Designing a Minibinder for a SUKH-3 Domain Containing Protein

Target sequence: MTSYLPAGWTIEQIRTLSQDRSATPLSLDRLVVVEQPGQNEYMTLRPEAVLGFHDLCLVLDDGEWYMGQLGTDGSVVCWASYGPDLAEAIRNL

Starting binder sequence: SEAEMRERVEGILVLARRNFRRAAEDGVDVRELRELLERAERAEPAEALALLKRFKRLAHRRRKEHERRERRRAAQ

Predicted complex (target, then binder):
């Protein structure tokens, strides 16, 4: 299923680079937010891709890769970003 | 199930150990990261997940601080 993958990447490439065979694209039909400076402030993202690595997630929104975690309710709360390069974001898993 | 949770924890630990090794090799301040990782290695699954979340957030901060410090040194 490639409809949720970032352009130019296959899931096997992602699994190889991350050394995580469980890596998988996740549905975009979920609440995804990023923590803002300050406390208890969040901005809602409208991601183009969400990749799961166990409960860690990489999220592509507006050309930027964010890292966050999948909650038990299926939402993703991001707290870091690594720029436009997925390989760089993967190195920081 | 408990078996599934332990497997998740082990997968995240593999990633965390790799992150830690790279950070240490790059000269990042890993003192608190080491403590969190060691605690996570010993903890029950639910506590380990919480410790690993803290680990990841702290690792990001320490790496950004390190990169800022390196940029200042390069500018001198």
């Amino acid at each position: 299923m490639t409809s949720y993958l970032p352009a130019g990447w296959t899931i096997e490439q992602i699994r190889t680079l991350s050394q995580d065979r469980s890596a998988t694209p996740l549905s975009l039909d979920r609440l995804v937010v990023v923590e803002q400076p300050g406390q208890n402030e969040y901005m809602t993202l409208r991601p183009e891709a969400v990749l799961g690595f166990h409960d860690l997630c990489l999220v592509l929104d507006d050309g930027e890769w964010y890292m966050g975690q999948l909650g038990t309710d299926g939402s993703v709360v991001c707290w870091a970003s690594y720029g436009p390069d997925l390989a760089e974001a993967i190195r920081n898993l | 199930s408990e078996a599934e949770m332990r497997e998740r924890v082990e997968g995240i630990l593999v990633l965390a150990r790799r992150n830690f090794r790279r950070a240490a090799e790059d000269g990042v301040d890993v003192r608190e990261l080491r403590e969190l990782l060691e605690r996570a290695e010993r903890a029950e699954p639910a506590e380990a997940l919480a410790l690993l979340k803290r680990f990841k957030r702290l690792a990001h901060r320490r790496r950004k601080e390190h990169e800022r410090r390196e940029r200042r040194r390069a500018a001198q």

All structures and outcomes here are computed predictions, and none has been confirmed by experiment.

1. Problem: Binder R6, on helix 1, has no stable contact with the target. Is R6Q predicted to weaken or strengthen association compared with the reference (the best design so far, here the starting binder)? Solution: It does neither, and the reference stays. Q6 also makes no stable contact, so its chemistry probably matters little here.

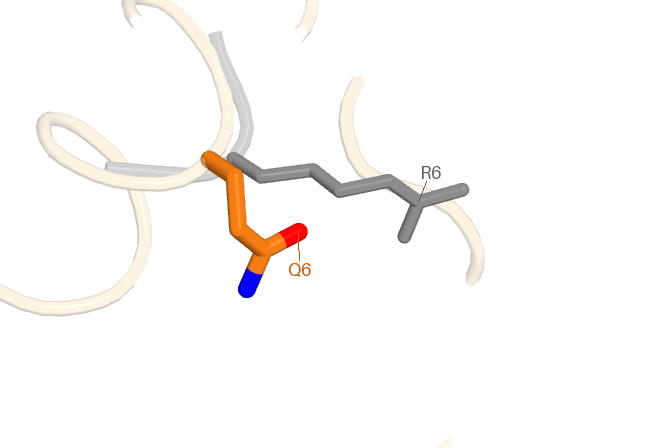
R6Q has no target residue near enough to draw; close-ups show old side chains in gray, new ones in orange and target residues in blue. Here and below, any dashes link polar atoms that lie close in one sampled model; the discussion ignores those that don't recur across predictions.

2. Problem: Binder L15, on helix 1, packs against target L93. Is predicted binding gained or reduced with L15Y? Solution: Gained, and this becomes the reference. Y15 keeps L93, adds packing against target D20, F53 and L56, and hydrogen-bonds to D20. Binder I12 and K53 lose packing against target H54 and Q69, respectively. Tyrosine seems suited to a hydrophobic patch with an acidic rim, offering a ring for one and a hydroxyl for the other.

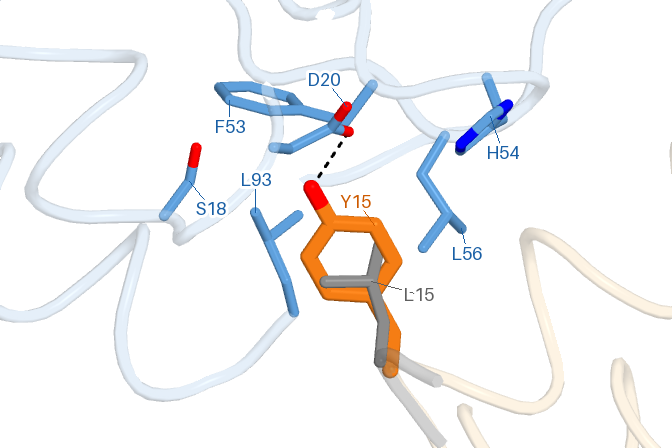
L15Y with target S18, D20, F53, H54, L56 and L93.

3. Problem: Binder R57, on helix 3, forms a salt bridge with target E35 and rests on target W79. Is the R57E version predicted to bind better than the reference? Solution: No, it is poorer and is dropped. E57 still touches W79 but brings a negative charge near E35. Losing the salt bridge is the likely cost.

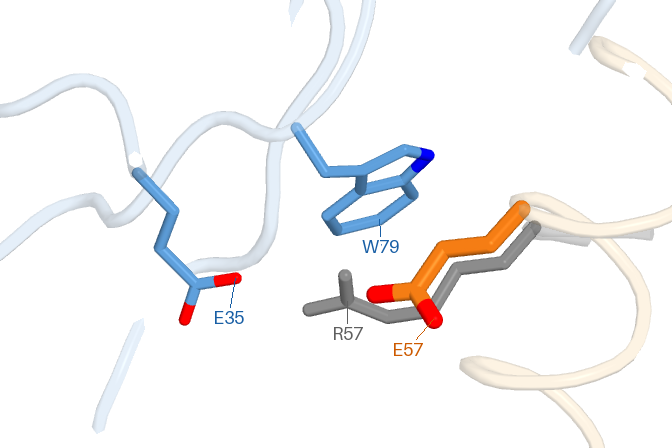
R57E with target E35 and W79.

4. Problem: On binder helix 1, R8 packs against and ion-pairs with target D55, I12 grazes D55, and R18 touches target Q19 and hydrogen-bonds to the backbone of target S18. Does R8Y/I12M/R18N weaken or strengthen the modelled association? Solution: It weakens it greatly and is discarded. No reliable binding arrangement emerges. Losing the arginines' polar contacts may contribute, but the trial cannot separate the substitutions.

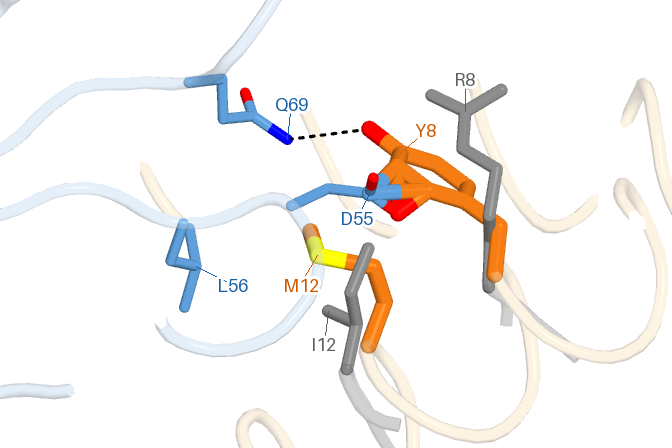
R8Y and I12M with target D55, L56 and Q69.

5. Problem: Binder R22, on helix 1, forms a salt bridge with target E88. It also packs against target R91, despite their like charges, and hydrogen-bonds to its backbone. Is computed binding gained or reduced with R22A? Solution: Reduced, so R22 stays. A22 keeps none of these contacts, presumably because a short, uncharged side chain cannot reach or pair with this target helix.

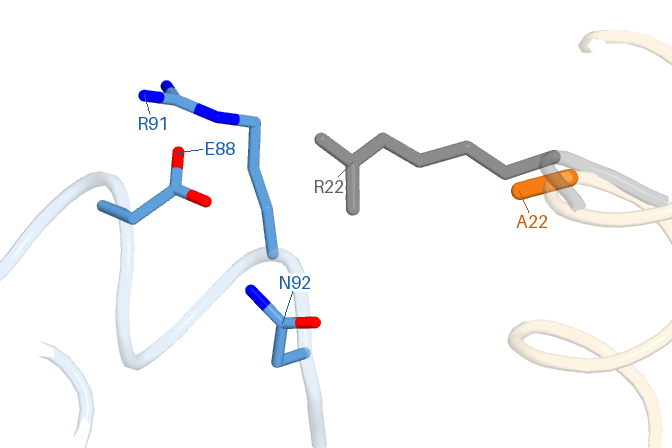
R22A with target E88, R91 and N92.

6. Problem: Binder R8 lies against target D55 and forms a salt bridge with it. Is the R8G version expected to bind better than the reference? Solution: No, they are on par, and R8 is kept. G8 only brushes target H54, and binder R22 loses its hydrogen bond to the target R91 backbone. The D55 salt bridge appears dispensable, perhaps because water competes for such pairings.

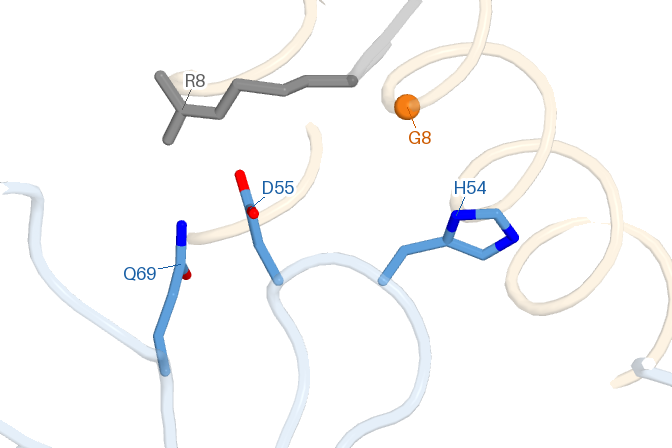
R8G with target H54, D55 and Q69.

7. Problem: On binder helix 1, V14 has no lasting target contact and N19 hydrogen-bonds to the backbone of target N92. On helix 3, H60 packs against target A80 and Y82 and hydrogen-bonds to Y82. Does V14A/N19L/H60A weaken or strengthen the predicted association? Solution: It strengthens it, and all three substitutions enter the reference. A14 makes no stable contact, L19 packs against N92, and A60 just grazes target W79, A80 and Y82. Leucine's packing may help, as may alanine's preference for helices, but no substitution can be credited alone.

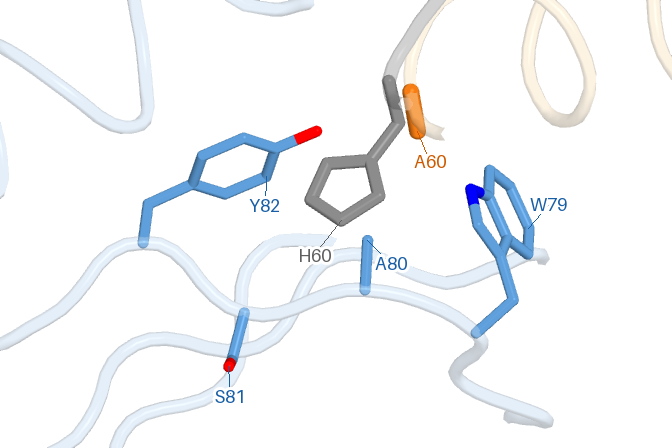
H60A with target W79, A80, S81 and Y82.

8. Problem: Binder R18 contacts target S18 and Q19, and binder L19 rests on target N92. Binder K56, on helix 3, packs against target L56 and L93 and hydrogen-bonds to the backbone of N92 and L93. Is modelled binding gained or reduced with R18W/L19N/K56I? Solution: Sharply reduced, so the reference stands. The binder cannot be placed with confidence. Earlier references tolerate N19, which casts suspicion on positions 18 and 56; isoleucine, for instance, has no side-chain donor for backbone oxygens.

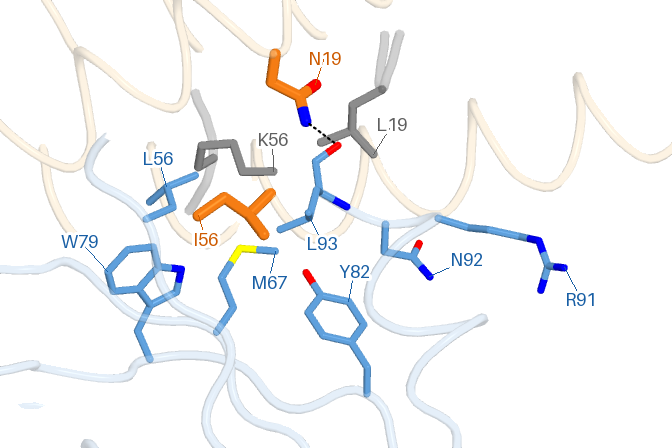
K56I and L19N with target L56, M67, W79, Y82, R91, N92 and L93.

9. Problem: Binder Y15, R18 and K56 hydrogen-bond, respectively, to target D20, the S18 backbone and the N92 and L93 backbone. Is Y15F/R18L/K56L predicted to bind better than the reference? Solution: No, it is far poorer and is set aside. No dependable complex is modelled. Each substitution removes a hydrogen-bonding group, suggesting that hydrophobic bulk alone cannot replace this set.

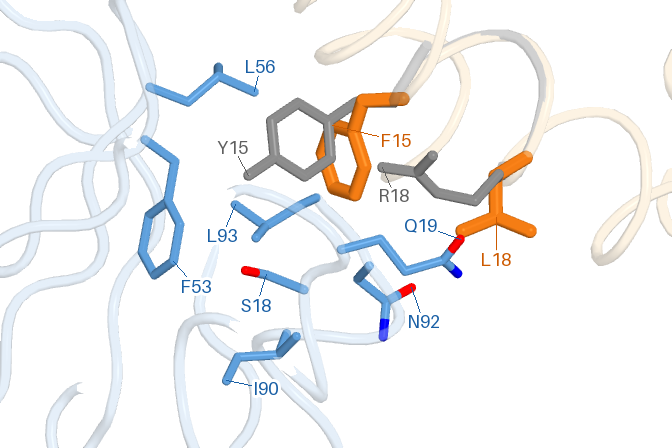
Y15F and R18L, overlaid on the reference pose, with target S18, Q19, F53, L56, I90, N92 and L93.

10. Problem: Binder A60 lightly touches target W79, A80 and Y82. Does A60L weaken or strengthen the computed association? Solution: It weakens it greatly, so A60 stays. L60 packs against A80 and Y82, and binder K56 gains contact with W79. The added contacts do not explain the loss; leucine's branched shape may fit poorly against this target strand.

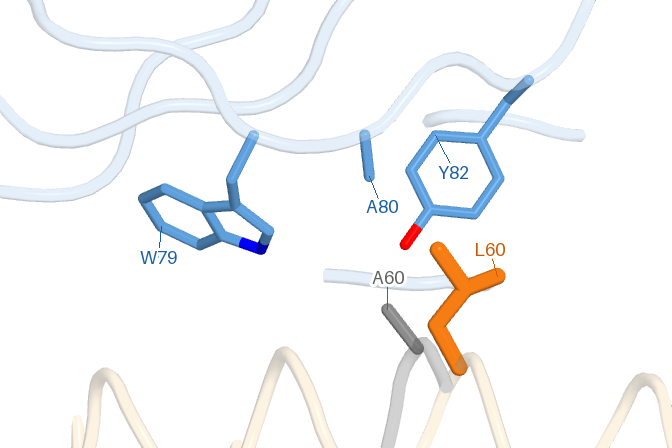
A60L with target W79, A80 and Y82.

11. Problem: On binder helix 3, K53 grazes target Q69, K56 hydrogen-bonds to the backbone of target N92 and L93, and R57 pairs with target E35. Is predicted binding gained or reduced with K53I/K56R/R57M? Solution: Heavily reduced, and none is kept. I53 packs against Q69. R56 packs against target L56, W79 and L93 but hydrogen-bonds only to L93, while M57 touches W79 without a salt bridge. Binder I12 moves from target D55 to L56. The lost polar contacts plausibly outweigh the extra packing.

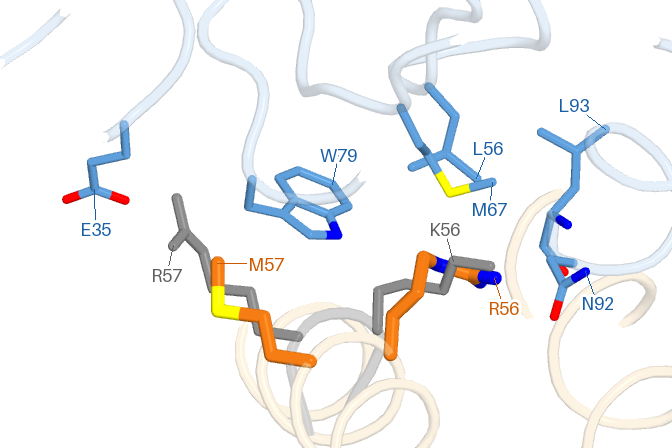
K56R and R57M with target E35, L56, M67, W79, N92 and L93.

12. Problem: Binder L19 rests on target N92, R22 hydrogen-bonds to the target R91 backbone, and K56 contacts target L56, N92 and L93. Is L19A/R22Y/K56A expected to bind better than the reference? Solution: No, it is poorer and is dropped. A19 only skims L93, Y22 packs against R91, and A56 skims target L56 and W79. Binder K53 gains packing on target Q69, and binder D26 forms a salt bridge with R91, though binder R63 brings a like charge near R91. These gains apparently cannot offset the lost packing and backbone hydrogen bonds.

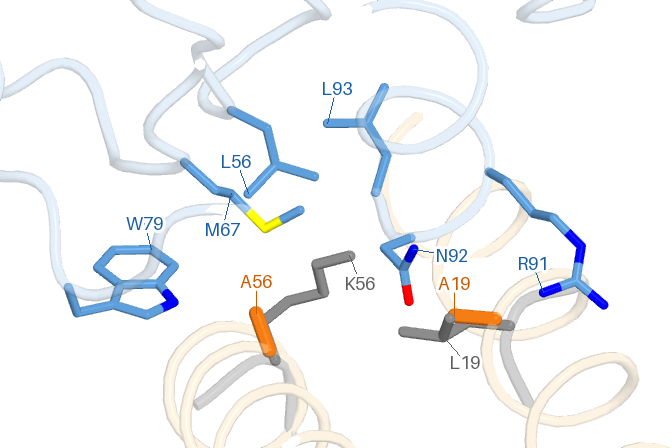
K56A and L19A with target L56, M67, W79, R91, N92 and L93.

13. Problem: Binder I12 packs against target H54 and D55, Y15 against target D20, F53, L56 and L93, and L19 against target N92. Does I12K/Y15I/L19T weaken or strengthen the modelled association? Solution: It weakens it severely, leaving the reference unchanged. No trustworthy placement is found. Remaking this face of helix 1 probably disrupts its packing and the D20 hydrogen bond, though individual effects are unknown.

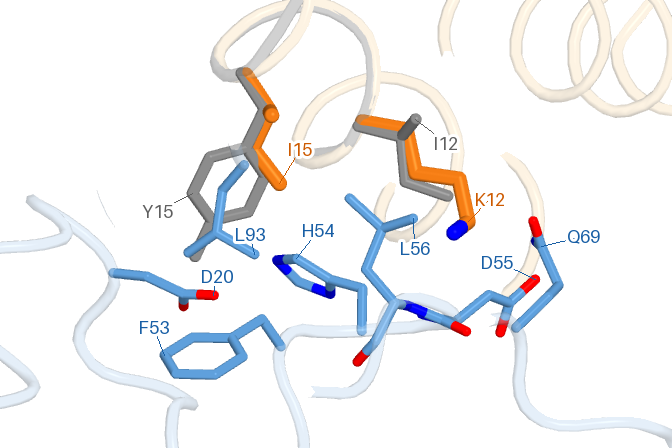
Y15I and I12K, overlaid on the reference pose, with target D20, F53, H54, D55, L56, Q69 and L93.

14. Problem: Binder R57 pairs with target E35 and lies on target W79. Is computed binding gained or reduced with R57Q? Solution: Greatly reduced, so R57 stays. The binder's position becomes uncertain. Neutral glutamine cannot form the salt bridge, so together with R57E this suggests that the positive charge itself matters. The contacts do not explain why this loss is larger.

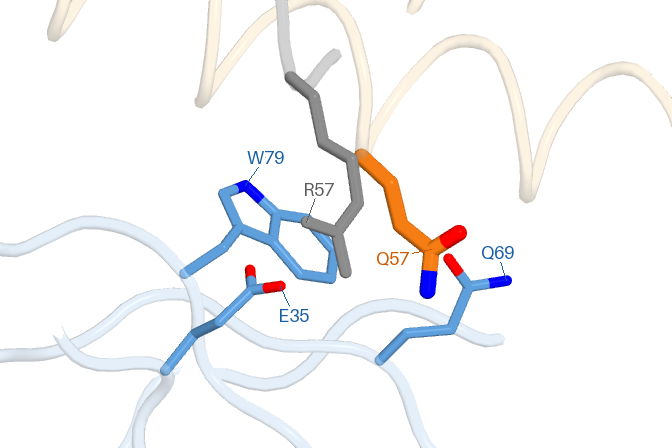
R57Q with target E35, Q69 and W79.

15. Problem: Binder I12 touches target H54 and D55, R18 touches target S18 and Q19, and R57 touches target E35 and W79. Is I12L/R18Y/R57M predicted to bind better than the reference? Solution: No, it is much poorer and is discarded. No convincing complex emerges. Given R57Q, losing R57 could be enough, so little can be concluded about the other two substitutions.

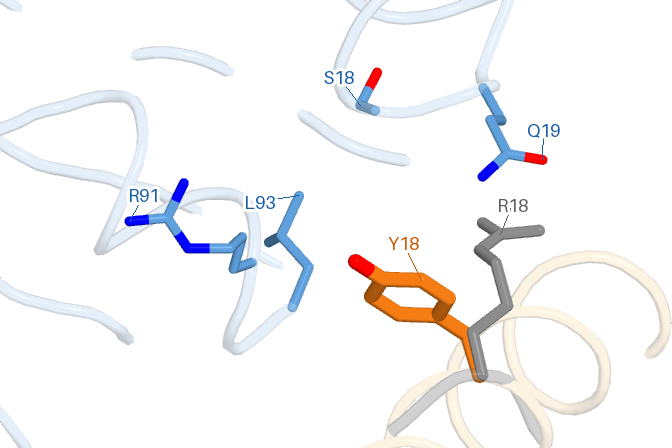
R18Y, overlaid on the reference pose, with target S18, Q19, R91 and L93.

16. Problem: Binder A60 makes only glancing contact with target W79, A80 and Y82. Does A60Y weaken or strengthen the predicted association? Solution: It strengthens it greatly and becomes the reference. Y60 packs against all three and hydrogen-bonds to the target S81 backbone. Binder K53 gains packing on target Q69, and binder K56 trades packing on target L93 for W79. Since leucine fares badly here, the gain likely reflects a flat ring with a polar tip more than size alone.

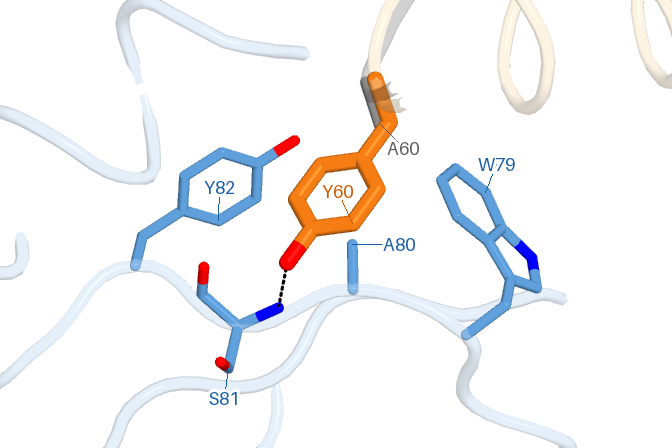
A60Y with target W79, A80, S81 and Y82.

17. Problem: Binder G11, on helix 1, just brushes target H54. Is modelled binding gained or reduced with G11L? Solution: Sharply reduced, so G11 stays. The binder shifts, L11 finds no stable contact, and binder Y15 loses its packing against target F53 and L56. Glycine probably permits a close approach that a bulky side chain obstructs.

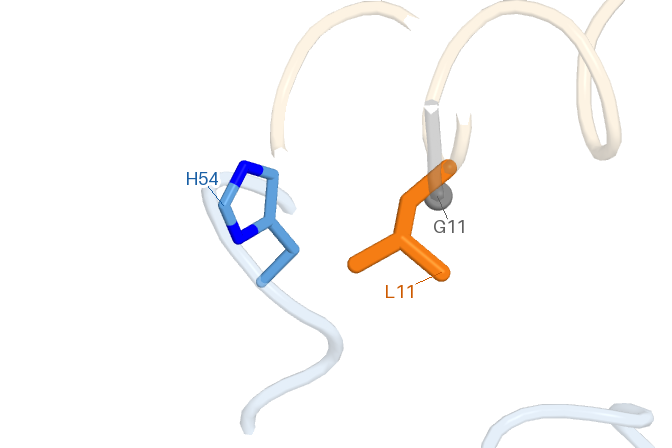
G11L with target H54.

18. Problem: Binder I12 packs against target H54 and D55, Y15 against target D20, F53, L56 and L93, and Y60 against target W79, A80 and Y82. Is I12N/Y15H/Y60E expected to bind better than the reference? Solution: No, it is far poorer and is dropped. The binder repositions, none of the new residues holds a contact, and binder R22 loses its salt bridge with target E88. Putting more polar side chains at all three sites likely removes the packing that seats both helices.

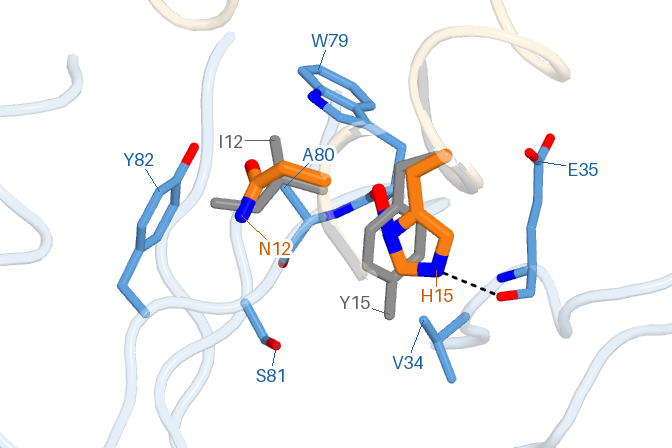
Y15H and I12N, with the reference binder overlaid on the new pose, beside target V34, E35, W79, A80, S81 and Y82.

The best design overall comes from trial 16. It carries V14A/L15Y/N19L/H60Y, has a confidently modelled interface, and is predicted to bind far better than the starting binder.

Final binder sequence: SEAEMRERVEGILAYARRLFRRAAEDGVDVRELRELLERAERAEPAEALALLKRFKRLAYRRRKEHERRERRRAAQ

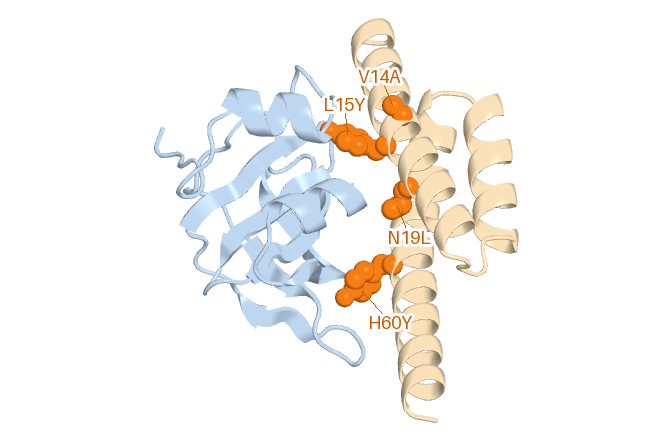
The final complex, with the target in pale blue, the binder in pale orange and side chains that differ from the start as orange spheres.

The predictions favor a tyrosine on each contacting binder helix. Y15 covers target F53, L56 and L93 while hydrogen-bonding to D20, and Y60 covers target W79, A80 and Y82 while hydrogen-bonding to the S81 backbone. They also favor arginine at binder position 57, facing target E35, and at 22, facing target E88 and R91.

Binder I12, R18, L19 and K56 are tested only in combinations, so the case for them is less direct. The modelled interface uses hydrophobic side chains at 12 and 19, and long hydrogen-bond donors at 18 and 56 that reach the target backbone. Binder positions 6 and 8 tolerate the substitutions tried alone. The predictions argue against bulk at binder position 11, leucine at 60, alanine at 22, a neutral or acidic residue at 57, and removing several hydrogen-bonding groups at once.